# Working through a nanobody interface with an AIG2-like protein

The target is an AIG2-like family protein from Methyloligella.

Target sequence: MPEGMPRHLFVYGTLRRGSQGPMAAQLHAATTWIGPATASGALYDFGSFPGAVFDPRHPGFIVGEVFVMPEDARLLAALDAYEGIAEIEEDGLYRRVEIELRLRDGEHVSAWSYELVEVPPPSRRIPHGDWLKKFSGVD

Starting nanobody, numbered sequentially along its chain: QVQLQESGGGLVQAGGSLRLSCAASGSDFSDSMMGWYRQAPGKQREFVAISYLVDTNYAGSVKGRFTISRDNAKNTVYLQMNSLEPEDTAVYYCNVDHDYTDYWGQGTQVTVSA

Predicted structure:
Amino acid sequence: MPEGMPRHLFVYGTLRRGSQGPMAAQLHAATTWIGPATASGALYDFGSFPGAVFDPRHPGFIVGEVFVMPEDARLLAALDAYEGIAEIEEDGLYRRVEIELRLRDGEHVSAWSYELVEVPPPSRRIPHGDWLKKFSGVD
Amino acid sequence: QVQLQESGGGLVQAGGSLRLSCAASGSDFSDSMMGWYRQAPGKQREFVAISYLVDTNYAGSVKGRFTISRDNAKNTVYLQMNSLEPEDTAVYYCNVDHDYTDYWGQGTQVTVSA
């Protein structure tokens, strides 16, 4: 196998450890969880899934988790298919980007993630940046 | 188990300052999101500020006037509120999100008079 540097993957929505689904299960079985992380940017609500716009200069942050992917490219190809990358060039919703994360200890690492190709209306903004917290009630 | 104790609210004149505190107990909260929300009469509860790991963020209406900070050794989150305006009058709620569970304080009243 060619030596592919293991790459970090940042997930902030339906692929996080608290989520259900076949792709989430496949991801979690094929990777090593590193821990929580944040990325600079804004998170948006699409009802049953979120979308991120990453921007190193944005004062907000997006809450997520970091995984180390295996050396081969098969998982990354499966993730791209799951996120609809084949359609993203013309009318898809996401593109895959390399971003900088801040880990628990403040260390920076580079990771793959998926961001929206267009900025949604501000009314979709999730101000605290945490998809799983979106479902918490305010009592 | 998990308990939140808020303090520091009260009555203050416009232009004044208050510092809210929220002490959490029952676990280690170093990896938890801690924050402040507020609710004025007749309005929905709104986001004020959060602290998560090494990051903070603020609602636009309080940025530059309010500062969130935390002391992980004491499991305590603080909200320093400066340049208070009557529009800041609300019940302020401490929130801790731990292990995918939200915990809320009972709320502390902040009243800003002209």

Every structure and binding outcome here comes from a computed prediction of the interface, and none is measured.

## 1. V54->E

Does V54->E in the binder's CDR2 weaken binding? Yes, it is predicted to, so the starting design remains the parent, the best design so far and the base for the next variant.

V54 rests against target R102 and G106, whereas glutamate only grazes them. An acid beside an arginine might seem attractive, but no salt bridge forms here. Losing valine's compact packing probably outweighs the new contacts from binder F47 to target H128 and from binder Y100 to target R17.

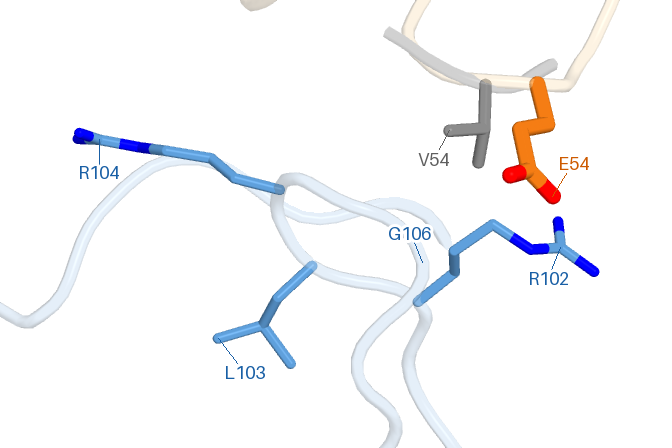
V54->E beside target R102 and G106, with the old side chain in gray, the new one in orange and target residues in blue. Each close-up shows one of several predicted models, with close polar atoms joined by dashes; only those that persist from model to model count as bonds in the text.

## 2. Y52->I

In which direction does Y52->I in CDR2 push binding? Downward, according to the prediction, and the parent stays.

The tyrosine spans target T38, F61 and V63. Isoleucine keeps T38 and F61 but loses V63, which suggests that this patch needs the reach of a ring as well as a nonpolar surface. Binder M33 picks up target V63 and D130, and binder D31 meets target P36, without making up the difference.

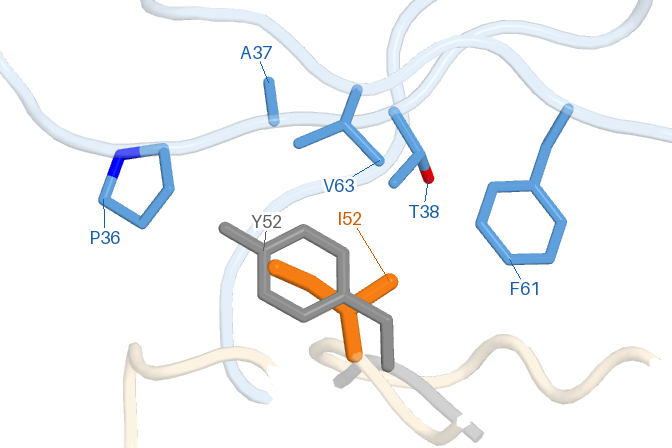
Y52->I with target T38, F61 and V63.

## 3. M33->L, V54->L and Y100->G

Suppose you are deciding whether to order the variant with M33->L, V54->L and Y100->G: does it bind better or worse than the parent? Worse; predicted binding drops, and none of these replacements is kept.

In CDR1, L33 retains methionine's contact with target K133 and adds D130. In CDR2, L54 only skims target L103 through G106, where valine sat against R102 and G106. In CDR3, glycine gives up the tyrosine's contact with target L132. Either loss could matter, and this variant cannot separate them.

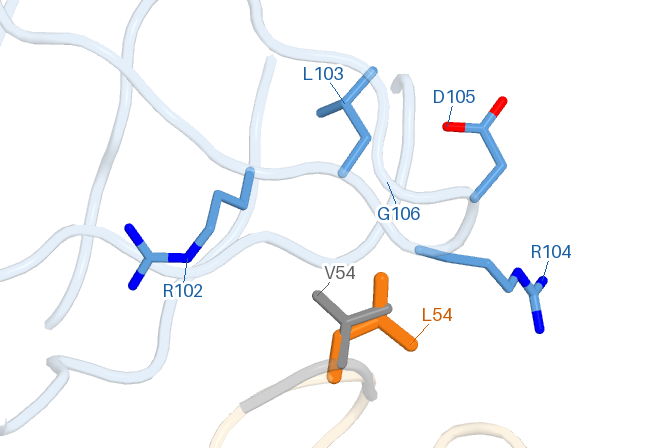
V54->L alongside the target stretch from R102 to G106.

## 4. Y52->F and N57->F

Briefly, what do Y52->F and N57->F do to binding? They impair it severely in the prediction, so the parent stands.

In the parent's CDR2, Y52 covers target T38, F61 and V63, while N57 lies against target G60 and F61. The variant cannot be placed reliably on the target, leaving no new contacts to read. It removes a hydroxyl at one position and exchanges a small amide for a bulky ring at the other, and either could be responsible.

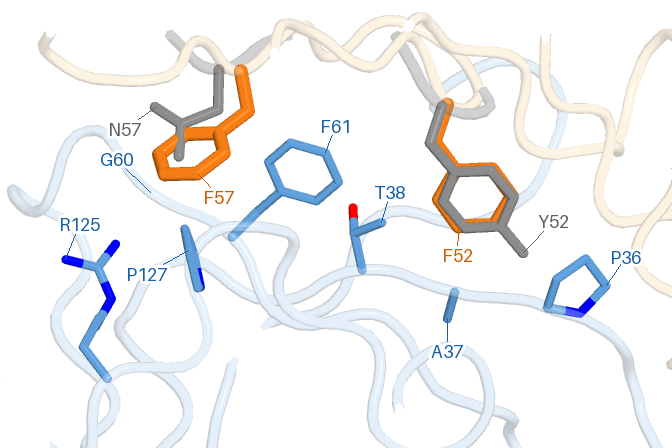
Y52->F and N57->F near target T38, G60 and F61.

## 5. D31->Y, N57->D and D97->E

Can you tell whether D31->Y, N57->D and D97->E improve or worsen binding? They worsen computed binding greatly and are discarded.

No dependable bound structure emerges, so the parent supplies the only clues. D31->Y removes the CDR1 charge that pairs with target R104. N57->D puts a charge beside target G60 and F61, and D97->E lengthens a CDR3 acid already close to the like charge of target D130. Each is a plausible liability.

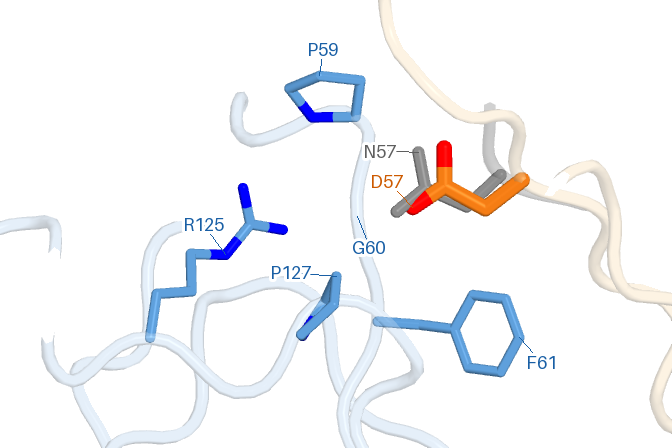
N57->D near target P59, G60 and F61.

## 6. Y100->G

Does Y100->G alone weaken binding? Yes, modelled binding falls, and the parent keeps its tyrosine.

This CDR3 ring leans on target L132, while glycine manages only a faint touch on target K134. A new contact between binder M33 and target D130 does not compensate. With the replacement isolated, the tyrosine appears useful in its own right, probably through packing and perhaps by keeping the loop less flexible.

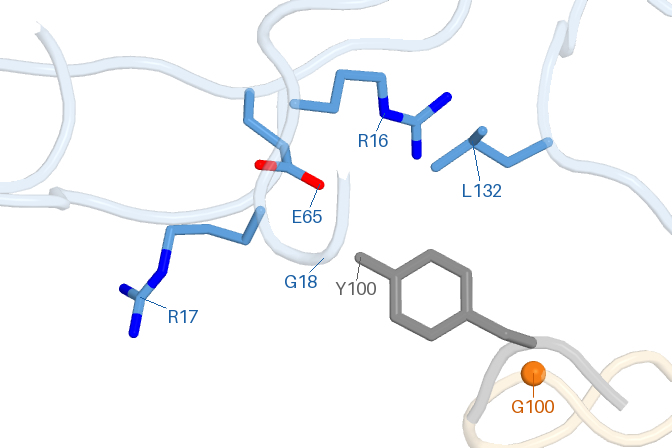
Y100->G with target R16, R17 and L132.

## 7. D31->W and N95->W

Which way do D31->W and N95->W push binding? Sharply downward in the prediction, and neither is carried forward.

In the parent, D31 in CDR1 forms a salt bridge with target R104, and N95 in CDR3 hydrogen-bonds to target K133. Tryptophan has no side-chain oxygen to offer either basic residue, and it needs much more room. That chemistry may explain the result, though the variant's position is too uncertain to confirm it.

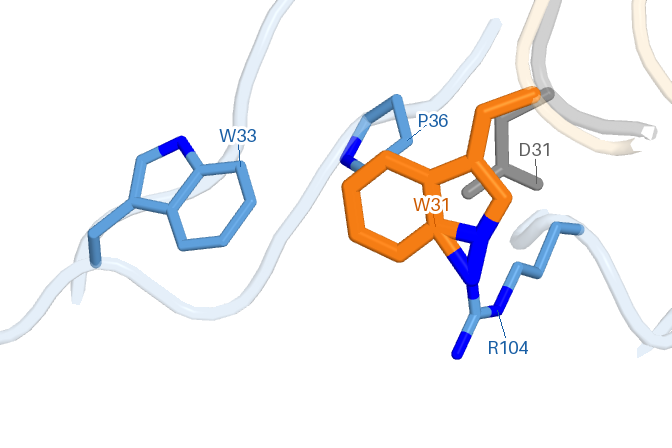
D31->W near target W33, P36 and R104.

## 8. D31->V and T56->D

If you order the variant with D31->V and T56->D, should you expect better or worse binding than the parent's? Worse; expected binding drops, leaving the parent unchanged.

V31 sits against target P36 and R104 but cannot make aspartate's salt bridge. In CDR2, T56 brushes target P59 and F61, and D56 brushes only F61. Binder S30 gains a hydrogen bond to target R104, while binder M33 and F47 reach target D130 and H128, respectively. The missing salt bridge is a likely cost, although the added charge at binder position 56 could contribute.

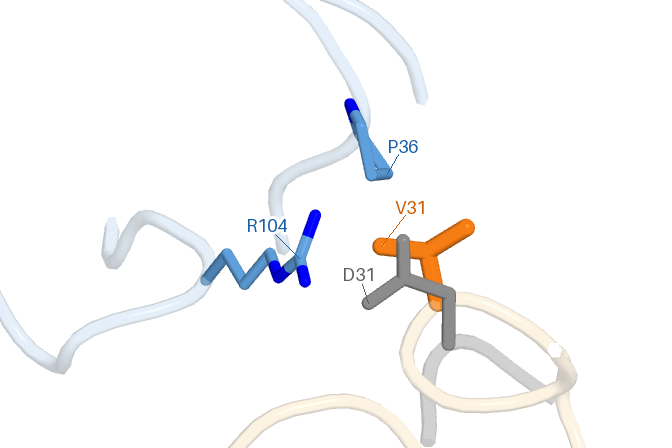
D31->V beside target P36 and R104.

## 9. L53->M, V54->E and D55->E

In short, how do L53->M, V54->E and D55->E affect binding? They improve predicted binding, and this CDR2 variant becomes the parent.

L53 touches target P36 and R104, whereas the more flexible M53 lies against L103 and R104. E54 has no lasting target contact. E55 preserves aspartate's hydrogen bond to target T38 and its packing on F61, but gives up the salt bridge with R102.

Elsewhere, binder N57 gains a hydrogen bond to the backbone of target F61, binder F47 meets target H128, and binder M33 shifts from target K133 to V63. The loop may be settling into a better fit. V54->E is unfavorable alone, so its partners apparently offset or alter its effect, but neither can be credited separately.

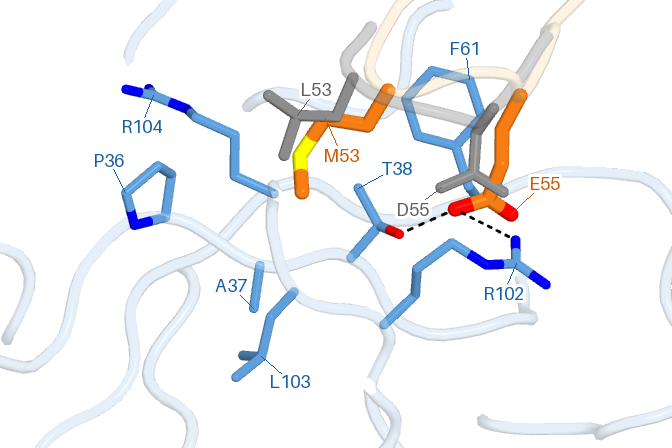
L53->M and D55->E with target T38, F61, R102, L103 and R104.

## 10. E55->Y

Can you say whether E55->Y improves or worsens binding? It worsens it by a wide margin in the prediction, so E55 stays.

The glutamate hydrogen-bonds to target T38 while lying against F61. With tyrosine, no trustworthy bound arrangement is found. Both aspartate and glutamate make the T38 bond, which suggests that a carboxylate suits this spot and a large, rigid ring does not.

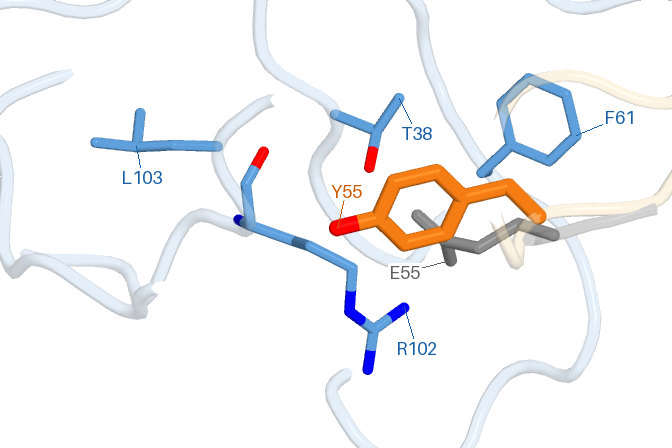
E55->Y overlaid on the parent's pose, near target T38, F61 and R102.

## 11. N57->Y

Does N57->Y weaken binding? Yes, the computed loss is large, and the parent is retained.

In this parent, N57 nestles against target F61 and H128 and hydrogen-bonds to their backbone. Such bonds demand a polar group at the right distance and angle. Tyrosine probably cannot reproduce the amide's fit, although the variant yields no reliable structure in which to check.

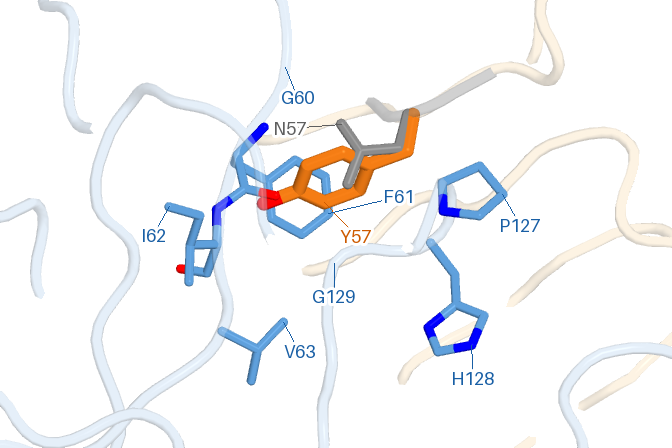
N57->Y overlaid on the parent's pose, near target F61, P127 and H128.

## 12. D28->N and T56->F

You are weighing an order for the variant with D28->N and T56->F: does it bind better or worse than the parent? Better; predicted binding improves, and both replacements enter the new parent.

Binder position 28 in CDR1 has no persistent target contact before or after. F56, like threonine, only grazes target P59, G60 and F61. The gains appear elsewhere, with binder M33 meeting target D130 and binder M53 meeting target P36. The effect may be indirect, since the replaced residues' own contacts do not explain it.

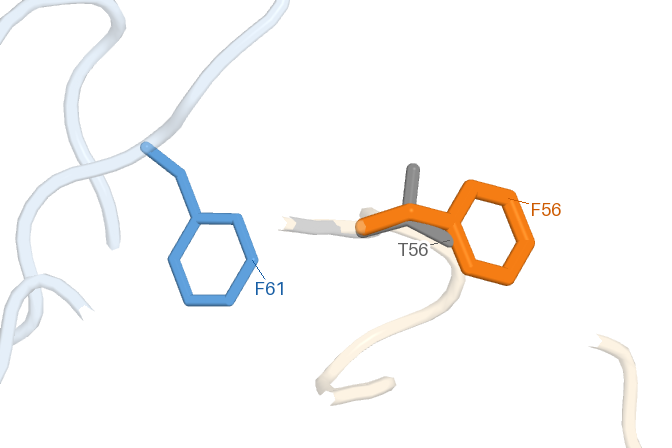
T56->F beside target F61.

## 13. D31->W and E54->Q

Briefly, what happens to binding with D31->W and E54->Q? It is heavily impaired in the prediction, and the parent stays.

W31 still lies against target R104 but loses the salt bridge. In the current parent, E54 has come to form a salt bridge with target R102, and neutral Q54 holds no stable contact. Removing both charge pairs plausibly explains the drop, though their shares are unknown.

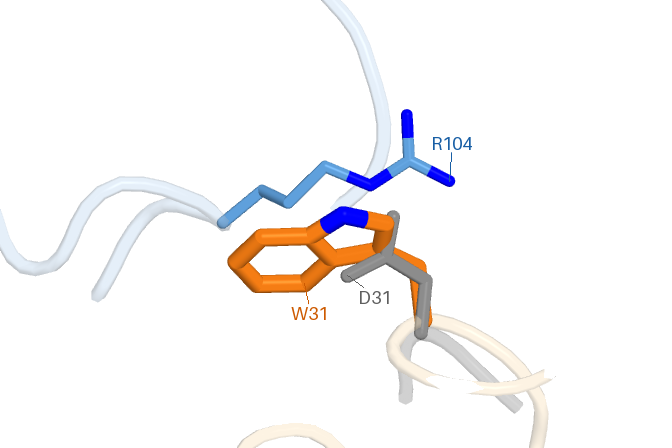
D31->W beside target R104.

## 14. F29->E

Can you tell whether F29->E in CDR1 improves or worsens binding? It improves modelled binding, and the variant becomes the parent.

Neither side chain makes sustained contact with the target. Instead, binder Y100 gains a hydrogen bond to target D130 and packing against D130 and L132, while binder D97 no longer sits near the like charge of D130. Contacts from binder M33 to target D130 and from binder M53 to target A37 disappear. Better placement of CDR3 may account for the gain, but the contacts do not show how E29 brings that about.

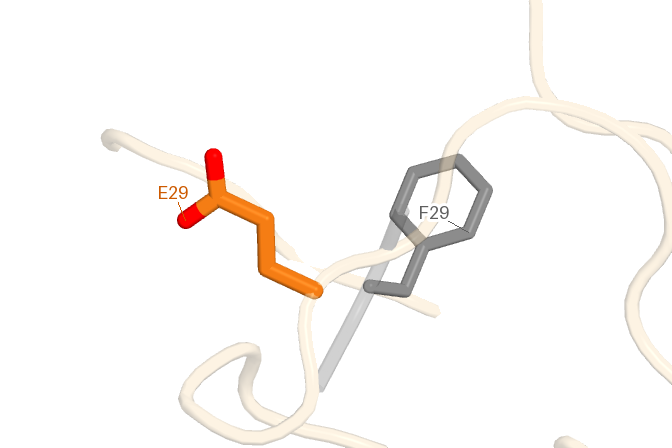
F29->E, with no target residue close enough to be drawn.

## 15. M53->Q and N57->T

Do M53->Q and N57->T weaken binding? Yes, they are predicted to weaken it greatly, and neither is kept.

Glutamine puts a polar amide where methionine meets target L103 and R104. Threonine is shorter than asparagine and branches earlier, so it may miss the backbone of target F61 and H128. Both explanations remain tentative because the variant has no convincing placement on the target.

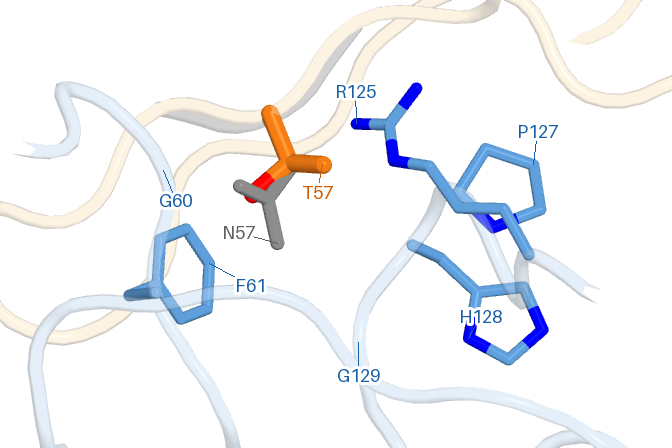
N57->T overlaid on the parent's pose, near target G60, F61 and H128.

## The resulting design and what the target favors

The best design overall carries D28->N, F29->E, L53->M, V54->E, D55->E and T56->F, and its predicted binding is far better than the starting nanobody's.

Final sequence: QVQLQESGGGLVQAGGSLRLSCAASGSNESDSMMGWYRQAPGKQREFVAISYMEEFNYAGSVKGRFTISRDNAKNTVYLQMNSLEPEDTAVYYCNVDHDYTDYWGQGTQVTVSA

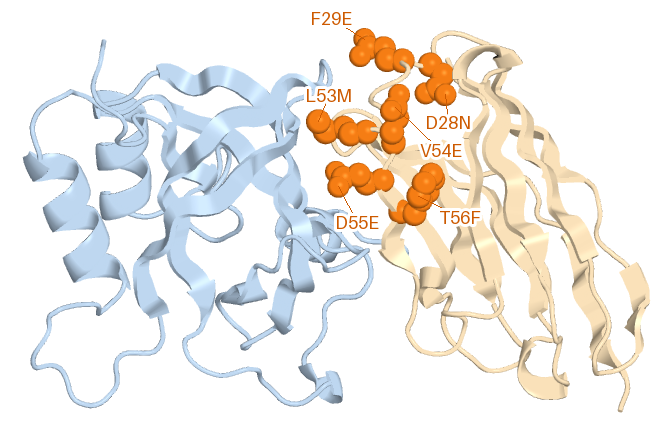
The whole final complex, with the target in pale blue, the binder in pale orange and side chains that differ from the start as orange spheres.

The predictions favor a CDR2 fitted closely around target F61. That means a broad ring at binder Y52 spanning target T38, F61 and V63, an acid at binder position 55 bonding to target T38, and the small amide of binder N57 reaching the target backbone. Binder F47, I50 and M53 add nonpolar packing around this center.

They also favor acids facing the target's basic residues. Binder D31 pairs with target R104, and binder E54 pairs with target R102, though only in some sequence contexts. Binder D97 and D102 pair with target K133, helped by a hydrogen bond from binder N95. Nearby, binder Y100 supplies a ring against target L132 and hydrogen bonds to target R16 and D130.

The predictions argue against trimming Y52 to isoleucine or Y100 to glycine, and against tyrosine at binder positions 55 and 57. Every variant that replaces binder N57 or D31 fares worse, although D31 is never changed alone. There appears to be more freedom at binder positions 28, 29 and 56, which have little direct contact with the target and may influence how the rest of the interface sits.